# Substitutions in a nanobody against a Bosea DUF1488 protein

The starting design was a 112-residue nanobody (VHH) that sat across a loop and a neighbouring helical surface of a DUF1488 domain-containing protein from Bosea. All structures and binding changes described here were computed, and none was measured.

Target sequence: MRLAMAFVFDAHTAPDLANWRQGVRFCMVDGTRRATCLIGTSTLRELGPDELESDKQCLAQFYLHCGVIASAAARLLGAGVSEGNSIVQVMLANLL

Starting nanobody: EVQLVESGGGLVQAGGSLRLSCVASGIILSEHVMLWYRQPPGNERDWVATIWGENTPYADSVKGRFTVSRDNAKNTLYLQMNSLEPEDTATYYCWDVNSKIWGQGTLVTVSS

Predicted starting complex, target first:
């Protein structure tokens, strides 16, 4: 039986809004590795019925959908997307 | 195996208070990202509050009235709900993001 070393949210590093980018930055860990991920505001807007007009609305969409966002990020990281010095972007296609 | 058991729901008049509990087993609660969600009757599930390390964000509709906390010794997550309004009527669920486990929910009914 293969034990999947799935990435999960880093419980010690809360998500935040990126200063120079429009989106939510968050960290994923698998016990030994860490990766920084980003989901853009445009992607978060596509998950809900309403426009995202504020930073608070952006974070609220993230928390509402954090389960599917975590699963998508874990799949990208499991497929070998590097966590080195680059940010892994979660796109709408990754959520579908 | 992870289990989450909510309790503390009931019928309360507008302006009243309730404290919901979510007792966890199979995980160390302080090392997990925990959320409270609610589902109003006939409506979609909404996010209420998160506890993520020391960060405790709230939905705008409950900010200032609801407080999330945890008791690590009892491995229990709490949601203190004050100044309740009829619009807070819902089934409340705790959720562990990383294990993807939901509790069974506890019903809160706020009457005017």
């Amino acid at each position: 039986m293969r034990l999947a070393m799935a990435f999960v949210f880093d419980a010690h590093t809360a998500p935040d809004l990126a200063n120079w980018r429009q989106g939510v930055r968050f960290c994923m860990v698998d016990g030994t590795r860490r990766a920084t991920c980003l989901i853009g505001t445009s992607t978060l807007r596509e998950l809900g019925p309403d426009e995202l007009e504020s930073d608070k609305q952006c974070l609220a969409q993230f928390y509402l959908h954090c389960g599917v966002i975590a699963s998508a990020a874990a799949r990208l990281l499991g497929a070998g997307v590097s966590e080195g010095n680059s940010i892994v972007q979660v796109m709408l296609a990754n959520l579908l | 195996e992870v289990q989450l058991v909510e309790s503390g729901g009931g019928l309360v008049q507008a302006g009243g208070s309730l404290r919901l509990s979510c007792v966890a087993s199979g995980i160390i609660l302080s090392e997990h990202v925990m959320l409270w969600y609610r589902q109003p009757p006939g409506n979609e599930r909404d996010w209420v509050a998160t506890i993520w390390g020391e960060n405790t964000p709230y939905a705008d509709s409950v900010k200032g009235r609801f407080t999330v906390s945890r008791d690590n010794a009892k491995n229990t997550l709490y949601l203190q709900m004050n100044s309740l309004e009829p619009e807070d009527t819902a089934t409340y669920y705790c959720w562990d993001v990383n294990s993807k486990i939901w509790g069974q929910g506890t019903l809160v009914t706020v009457s005017s």

Residues are numbered sequentially along each chain, not by an antibody numbering scheme.

The target's loop, from V8 to P15, was met by the nanobody's V33 in CDR1, W52, G53 and N55 in CDR2, and V97 and N98 in CDR3. On the helical side, the target's Y63 was surrounded by the nanobody's L35, Y37, W47, T50, W52 and P57. Nearby, the nanobody's W95 lay over the target's C66 and G67, and its K100 reached the target's S71. Framework residue K63 sat close to a like charge, the target's K56.

Each variant was built on the current lead, meaning the best design up to that point, and compared with it.

## N98L

With N98L in CDR3, predicted affinity fell sharply. The asparagine had rested against the target's V8 and F9 and formed a hydrogen bond with the F9 backbone. The leucine variant could not be placed reliably on the target.

Leucine is similar in size and might seem to suit two hydrophobic neighbours, but it cannot hydrogen bond through its side chain. The amide may have mattered for meeting the loop backbone or for shaping CDR3.

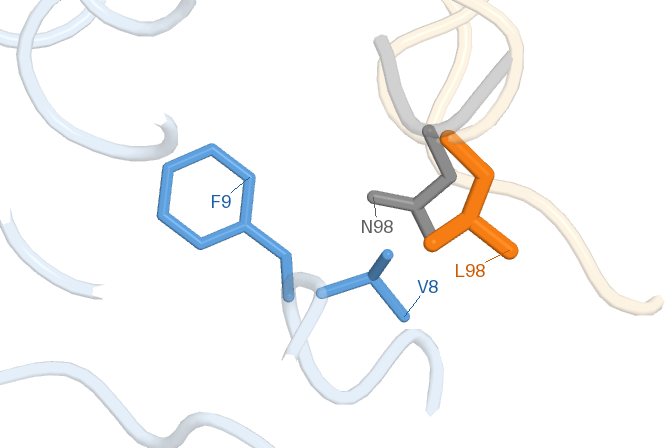
N98L laid onto the earlier design's pose, with the old side chain in gray, the new one in orange and the target's V8 and F9 in blue. Dashes in these pictures mark polar contacts in a single prediction; the text counts only contacts that most of the models share.

## K100S

Predicted affinity rose with K100S, also in CDR3. The lysine had donated a hydrogen bond to the target's S71, whereas the serine made no lasting contact with the target.

The contacts alone did not explain the gain. One possibility is that pinning down and partly dehydrating a long, charged side chain cost more than its hydrogen bond returned. This variant became the current lead, and K100S was carried forward.

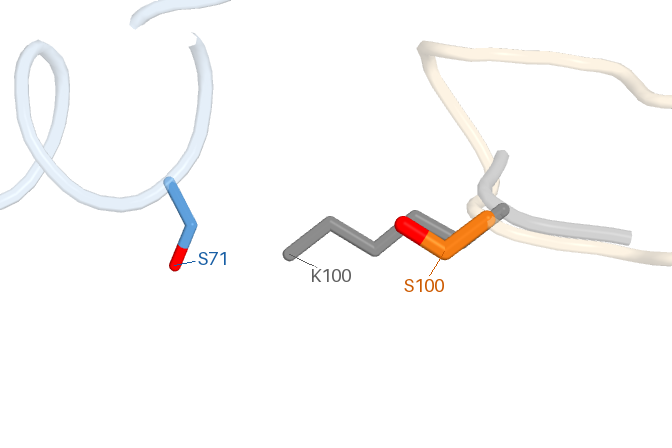
The K100S substitution beside the target's S71.

## W52F

W52F, in CDR2, caused a large drop in predicted affinity. The tryptophan had bridged both parts of the site, touching the target's F9, A11, T13, A14 and P15 in the loop and F62 and Y63 in the helix. It also formed hydrogen bonds with the backbone of D10 and T13. With phenylalanine, the model found no dependable binding arrangement.

Phenylalanine is still aromatic, but it is smaller and lacks the indole NH. The pocket probably needed tryptophan's breadth, its hydrogen bonding, or both.

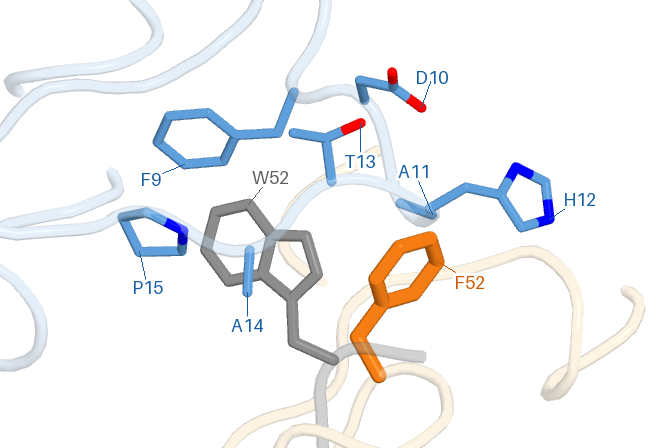
W52F superimposed on the earlier design's pose, with the target's loop from F9 to P15.

## T50I

Replacing CDR2's T50 with isoleucine lowered predicted affinity steeply. Both side chains touched the target's Y63, but in the variant the nanobody's L35 lost its own contact with that tyrosine.

Isoleucine keeps threonine's branching while trading the hydroxyl for a larger hydrocarbon group. With so many side chains gathered around Y63, the extra bulk may have disturbed their fit, though the missing hydroxyl could also have mattered.

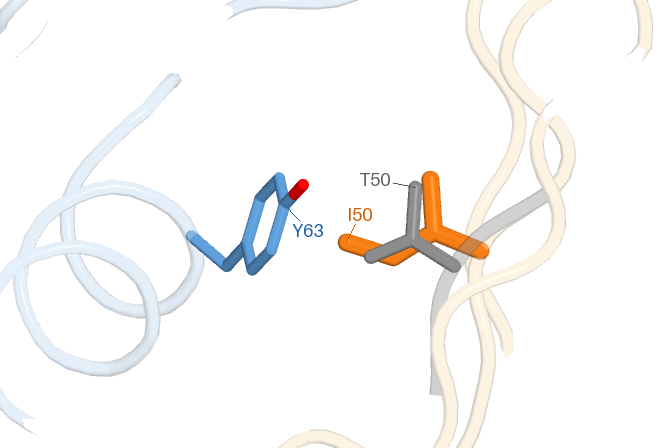
The T50I substitution next to the target's Y63.

## L35F

L35F, in CDR1, left predicted affinity about where it was. Leucine had lain against the target's Y63 and C66, and phenylalanine met the same residues.

This spot apparently had room for a larger hydrophobic side chain, but the ring found no new partner. The current lead kept L35.

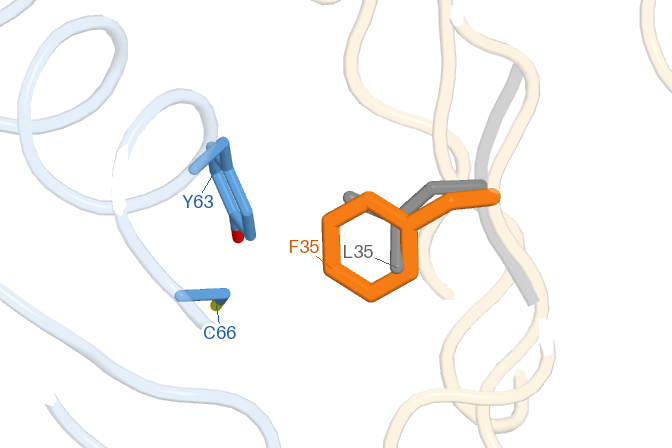
The L35F substitution with the target's Y63 and C66.

## T50L

For T50L, the fall in predicted affinity was large. Leucine still touched the target's Y63, as threonine had. However, the nanobody's L35 came away from both Y63 and C66, and its Y37 lost a hydrogen bond to the Y63 backbone.

Isoleucine and leucine branch at different points, yet both fared badly. That points to what they share, greater size and no hydroxyl. It also shows that a substitution can keep its own contact while its neighbours lose theirs.

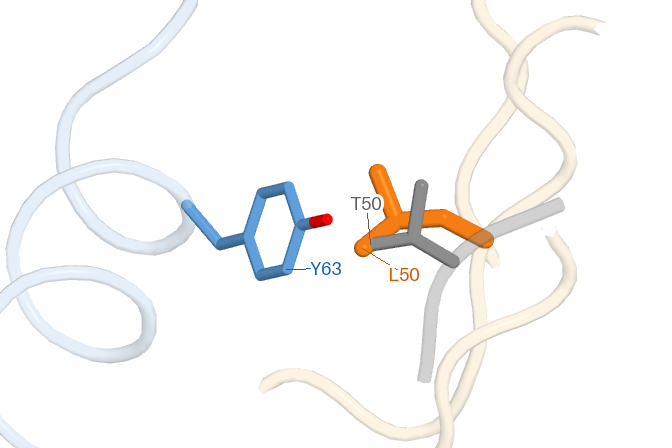
The T50L substitution against the target's Y63.

## N98D

Predicted affinity dropped a long way with N98D. In the current lead, this CDR3 asparagine touched only the target's V8, and its earlier hydrogen bond to F9 was no longer seen. The aspartate variant had no trustworthy placement.

Aspartate nearly matches asparagine in shape, but it replaces a hydrogen bond donor with a negative charge, which would be costly to shield from water beside a valine. Taken with N98L, this suggested a preference for the neutral amide that the V8 contact alone could not account for.

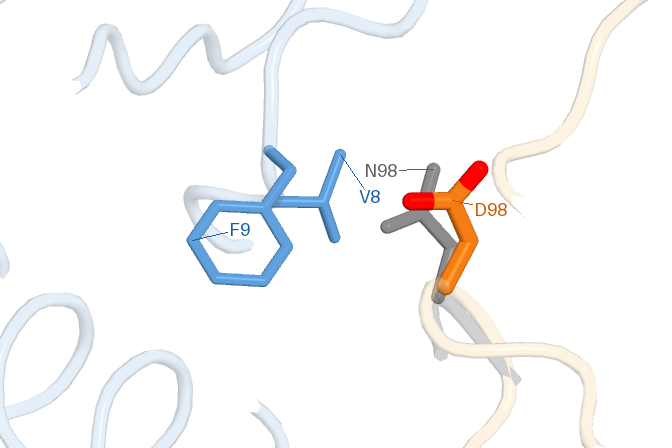
N98D overlaid on the earlier design's pose, near the target's V8 and F9.

## L35V

Shortening L35 to valine lowered predicted affinity. Where leucine had reached the target's Y63 and C66, valine only grazed C66. The nanobody's W95 also lost touch with C66, although its V33 picked up a contact with the target's F9.

Since phenylalanine had been tolerated here, the likely problem was reach. Valine seemed too short to fill the space against the helix.

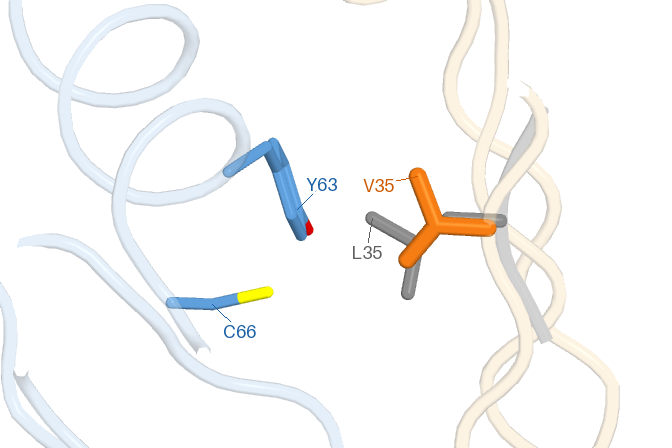
The L35V substitution facing the target's Y63 and C66.

## H32R

H32R made little difference to predicted affinity. This CDR1 histidine only brushed the target's A11, and arginine did the same.

The position lay at the fringe of the interface, where a long, charged side chain could presumably stay in water. The substitution was not kept.

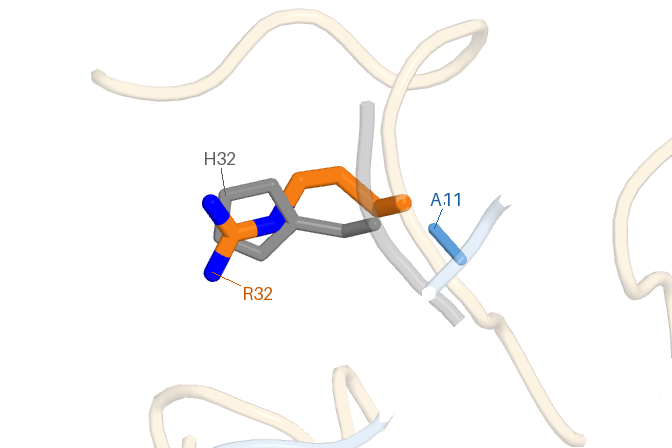
The H32R substitution near the target's A11.

## P57F

With P57F in CDR2, predicted affinity was essentially unchanged. Proline had touched the target's Y63, and phenylalanine kept that contact while extending to A14 and L59.

The wider footprint brought no net benefit, perhaps because it only offset the loss of proline's backbone restraint. P57 stayed in the current lead.

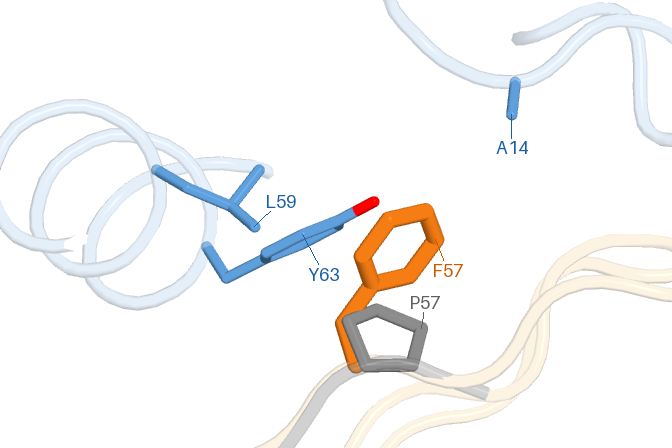
The P57F substitution among the target's A14, L59 and Y63.

## P57L

Leucine at the same position, P57L, reduced predicted affinity greatly. Proline's contact with the target's Y63 gave way to a complex that could not be modelled with confidence.

Losing proline could not be the whole reason, because phenylalanine had been accepted. A ring may have fitted against Y63 better than a branched chain, or phenylalanine may have compensated in a way leucine could not. The contacts did not settle this.

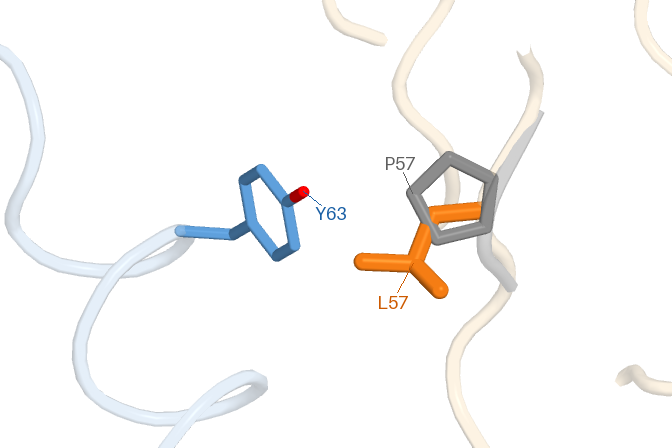
P57L placed on the earlier design's pose, beside the target's Y63.

## W52V

Predicted affinity fell heavily with W52V. The tryptophan had been wedged between the target's loop and its F62 and Y63, with hydrogen bonds to the loop backbone. The valine variant yielded no convincing bound structure.

Valine offers neither a broad ring face nor a side-chain donor. Together with W52F, this marked the tryptophan as a likely anchor for the whole interface.

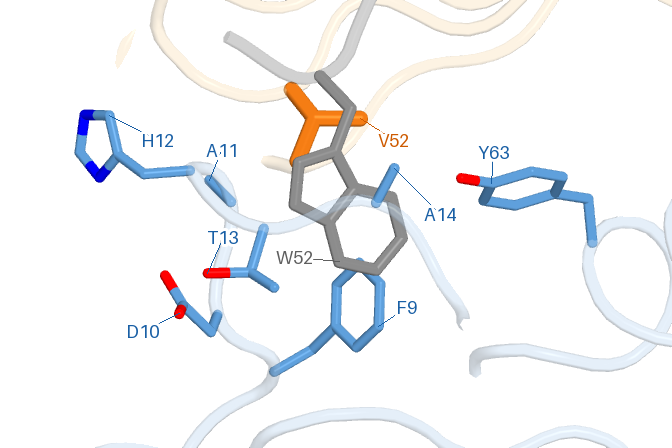
The W52V substitution with the target's F9 to A14 and Y63.

## I28T

I28T, in CDR1, had no appreciable effect on predicted affinity. Neither isoleucine nor threonine made a persistent contact with the target.

Swapping a hydrophobic side chain for a polar one apparently mattered little this far from the interface. The current lead retained I28.

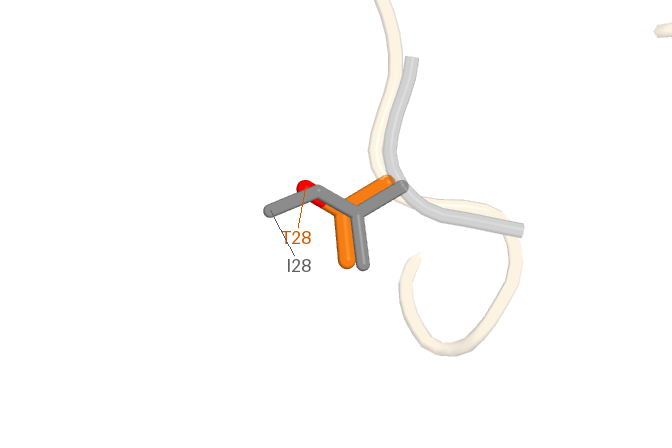
The I28T substitution, with no target residue close enough to be drawn.

## W95F

W95F, in CDR3, raised predicted affinity. Tryptophan had covered the target's C66 and G67, while phenylalanine touched only G67. Elsewhere, the nanobody's V33 gained a contact with the target's F9.

Glycine leaves an open patch on a helix where an aromatic ring can lie flat, and the smaller ring may have let the nanobody settle better. The V33 contact was unlikely to be enough by itself, since it had also appeared with L35V. The variant became the current lead, now carrying W95F/K100S.

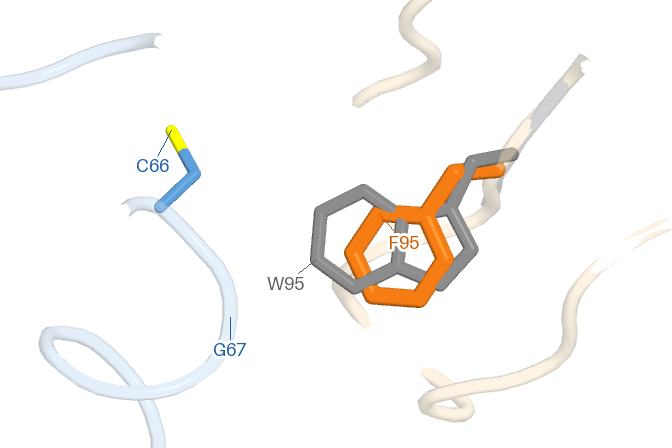
The W95F substitution over the target's C66 and G67.

## G53F

Predicted affinity went down with G53F in CDR2. The glycine had made a backbone-to-backbone hydrogen bond with the target's A11. Phenylalanine lost that bond and leaned against the target's H12 instead.

Glycine allows close approach and backbone angles that other residues find difficult. A bulky side chain probably disturbed that geometry, and the new contact did not make up for it.

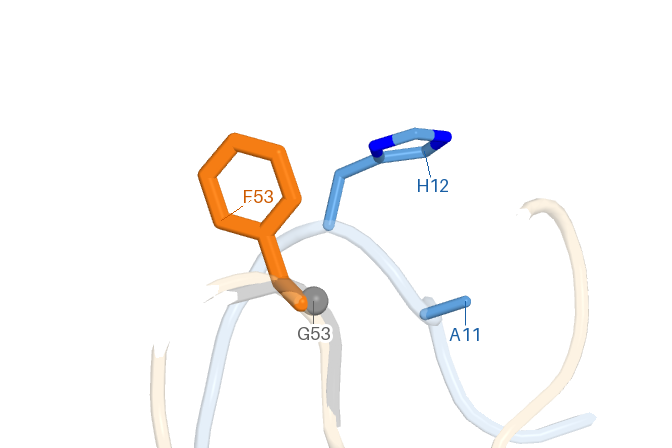
The G53F substitution beside the target's A11 and H12.

## F95Q

F95Q brought a steep decline in predicted affinity. Phenylalanine had rested on the target's G67, but glutamine held no consistent contact, and the nanobody's V33 lost its contact with the target's F9.

The gain from W95F was therefore unlikely to reflect smaller size alone. This patch seemed to favor a flat, hydrophobic ring over a flexible polar chain.

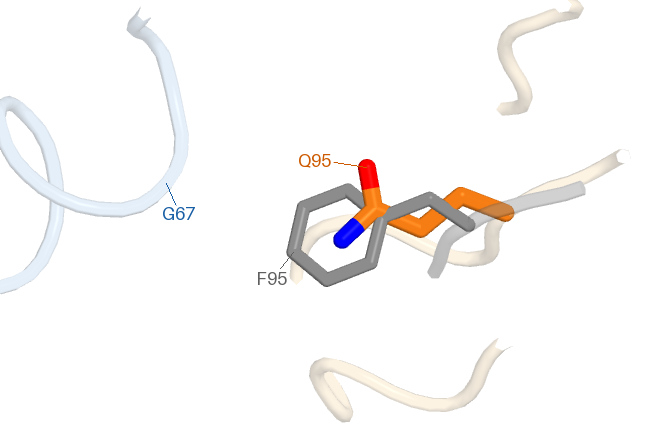
The F95Q substitution near the target's G67.

## N98D on the W95F/K100S design

On this background, N98D again cut predicted affinity sharply. Asparagine had touched the target's V8, and with aspartate the nanobody's position was once more uncertain.

The change at nearby position 95 had evidently not made a carboxylate any more acceptable here.

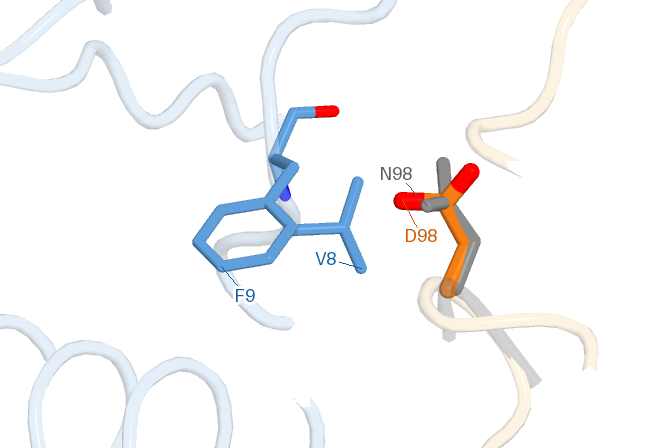
N98D laid onto the pose of the W95F/K100S design, with the target's V8 and F9.

## T50L on the W95F/K100S design

Added to the current lead, T50L produced another large fall in predicted affinity. Leucine touched the target's Y63 just as threonine had, and this time no neighbouring contacts were lost.

The contacts did not explain this result, so the disruption seen earlier around Y63 was probably only part of the story. Greater bulk and the missing hydroxyl both remained plausible causes.

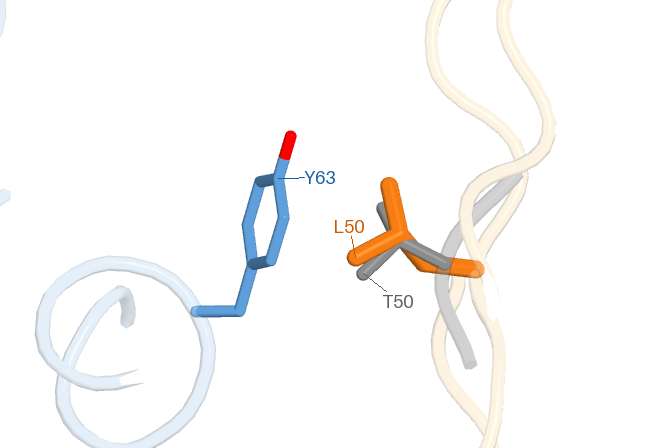
T50L in the W95F/K100S design, next to the target's Y63.

## The final design

The best design overall was W95F/K100S. Its predicted affinity was far higher than that of the starting nanobody, and its interface was modelled with confidence.

Final nanobody: EVQLVESGGGLVQAGGSLRLSCVASGIILSEHVMLWYRQPPGNERDWVATIWGENTPYADSVKGRFTVSRDNAKNTLYLQMNSLEPEDTATYYCFDVNSSIWGQGTLVTVSS

Most starting contacts remained, and the nanobody's V33 now touched the target's F9 as well as A11. Framework residue D60 formed a salt bridge with the target's K56, and the close approach of the nanobody's K63 to that lysine was no longer seen. Neither framework residue was substituted, so their contributions were not isolated.

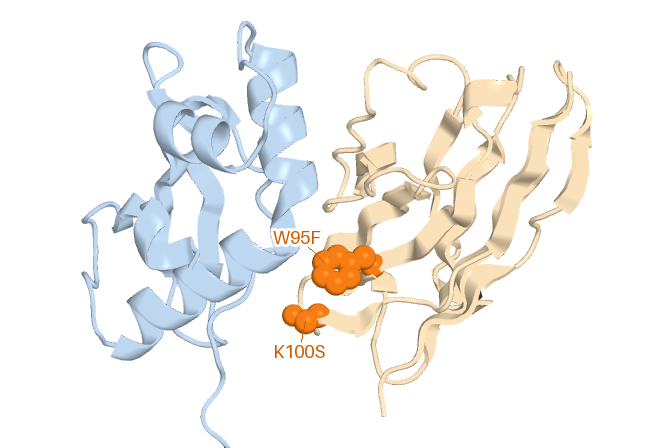
The whole final complex, with the target in pale blue, the nanobody in pale orange and the side chains of F95 and S100 as orange spheres.

## What this target wants from a binder

At the target's loop, the predictions favored tryptophan at nanobody position 52, bridging to F62 and Y63, with glycine at 53 to pair with the A11 backbone. Beside the target's V8, they favored asparagine at 98 over leucine or aspartate.

Along the helix, they favored the small, polar threonine at nanobody position 50, leucine or phenylalanine at 35, and proline or phenylalanine at 57, all against the target's Y63. Over the target's G67, phenylalanine was the best residue tried at 95. Serine was preferable to lysine at 100, while the substitutions at 28 and 32 mattered little. The nanobody's Y37 and W47 also lined the helix but were never varied.

The predictions argued against shrinking 52 or 35, adding hydrophobic bulk at 50 or 53, and placing leucine at 57 or glutamine at 95. Extra contacts were a poor guide on their own, since both retained substitutions used a smaller side chain that itself touched less of the target.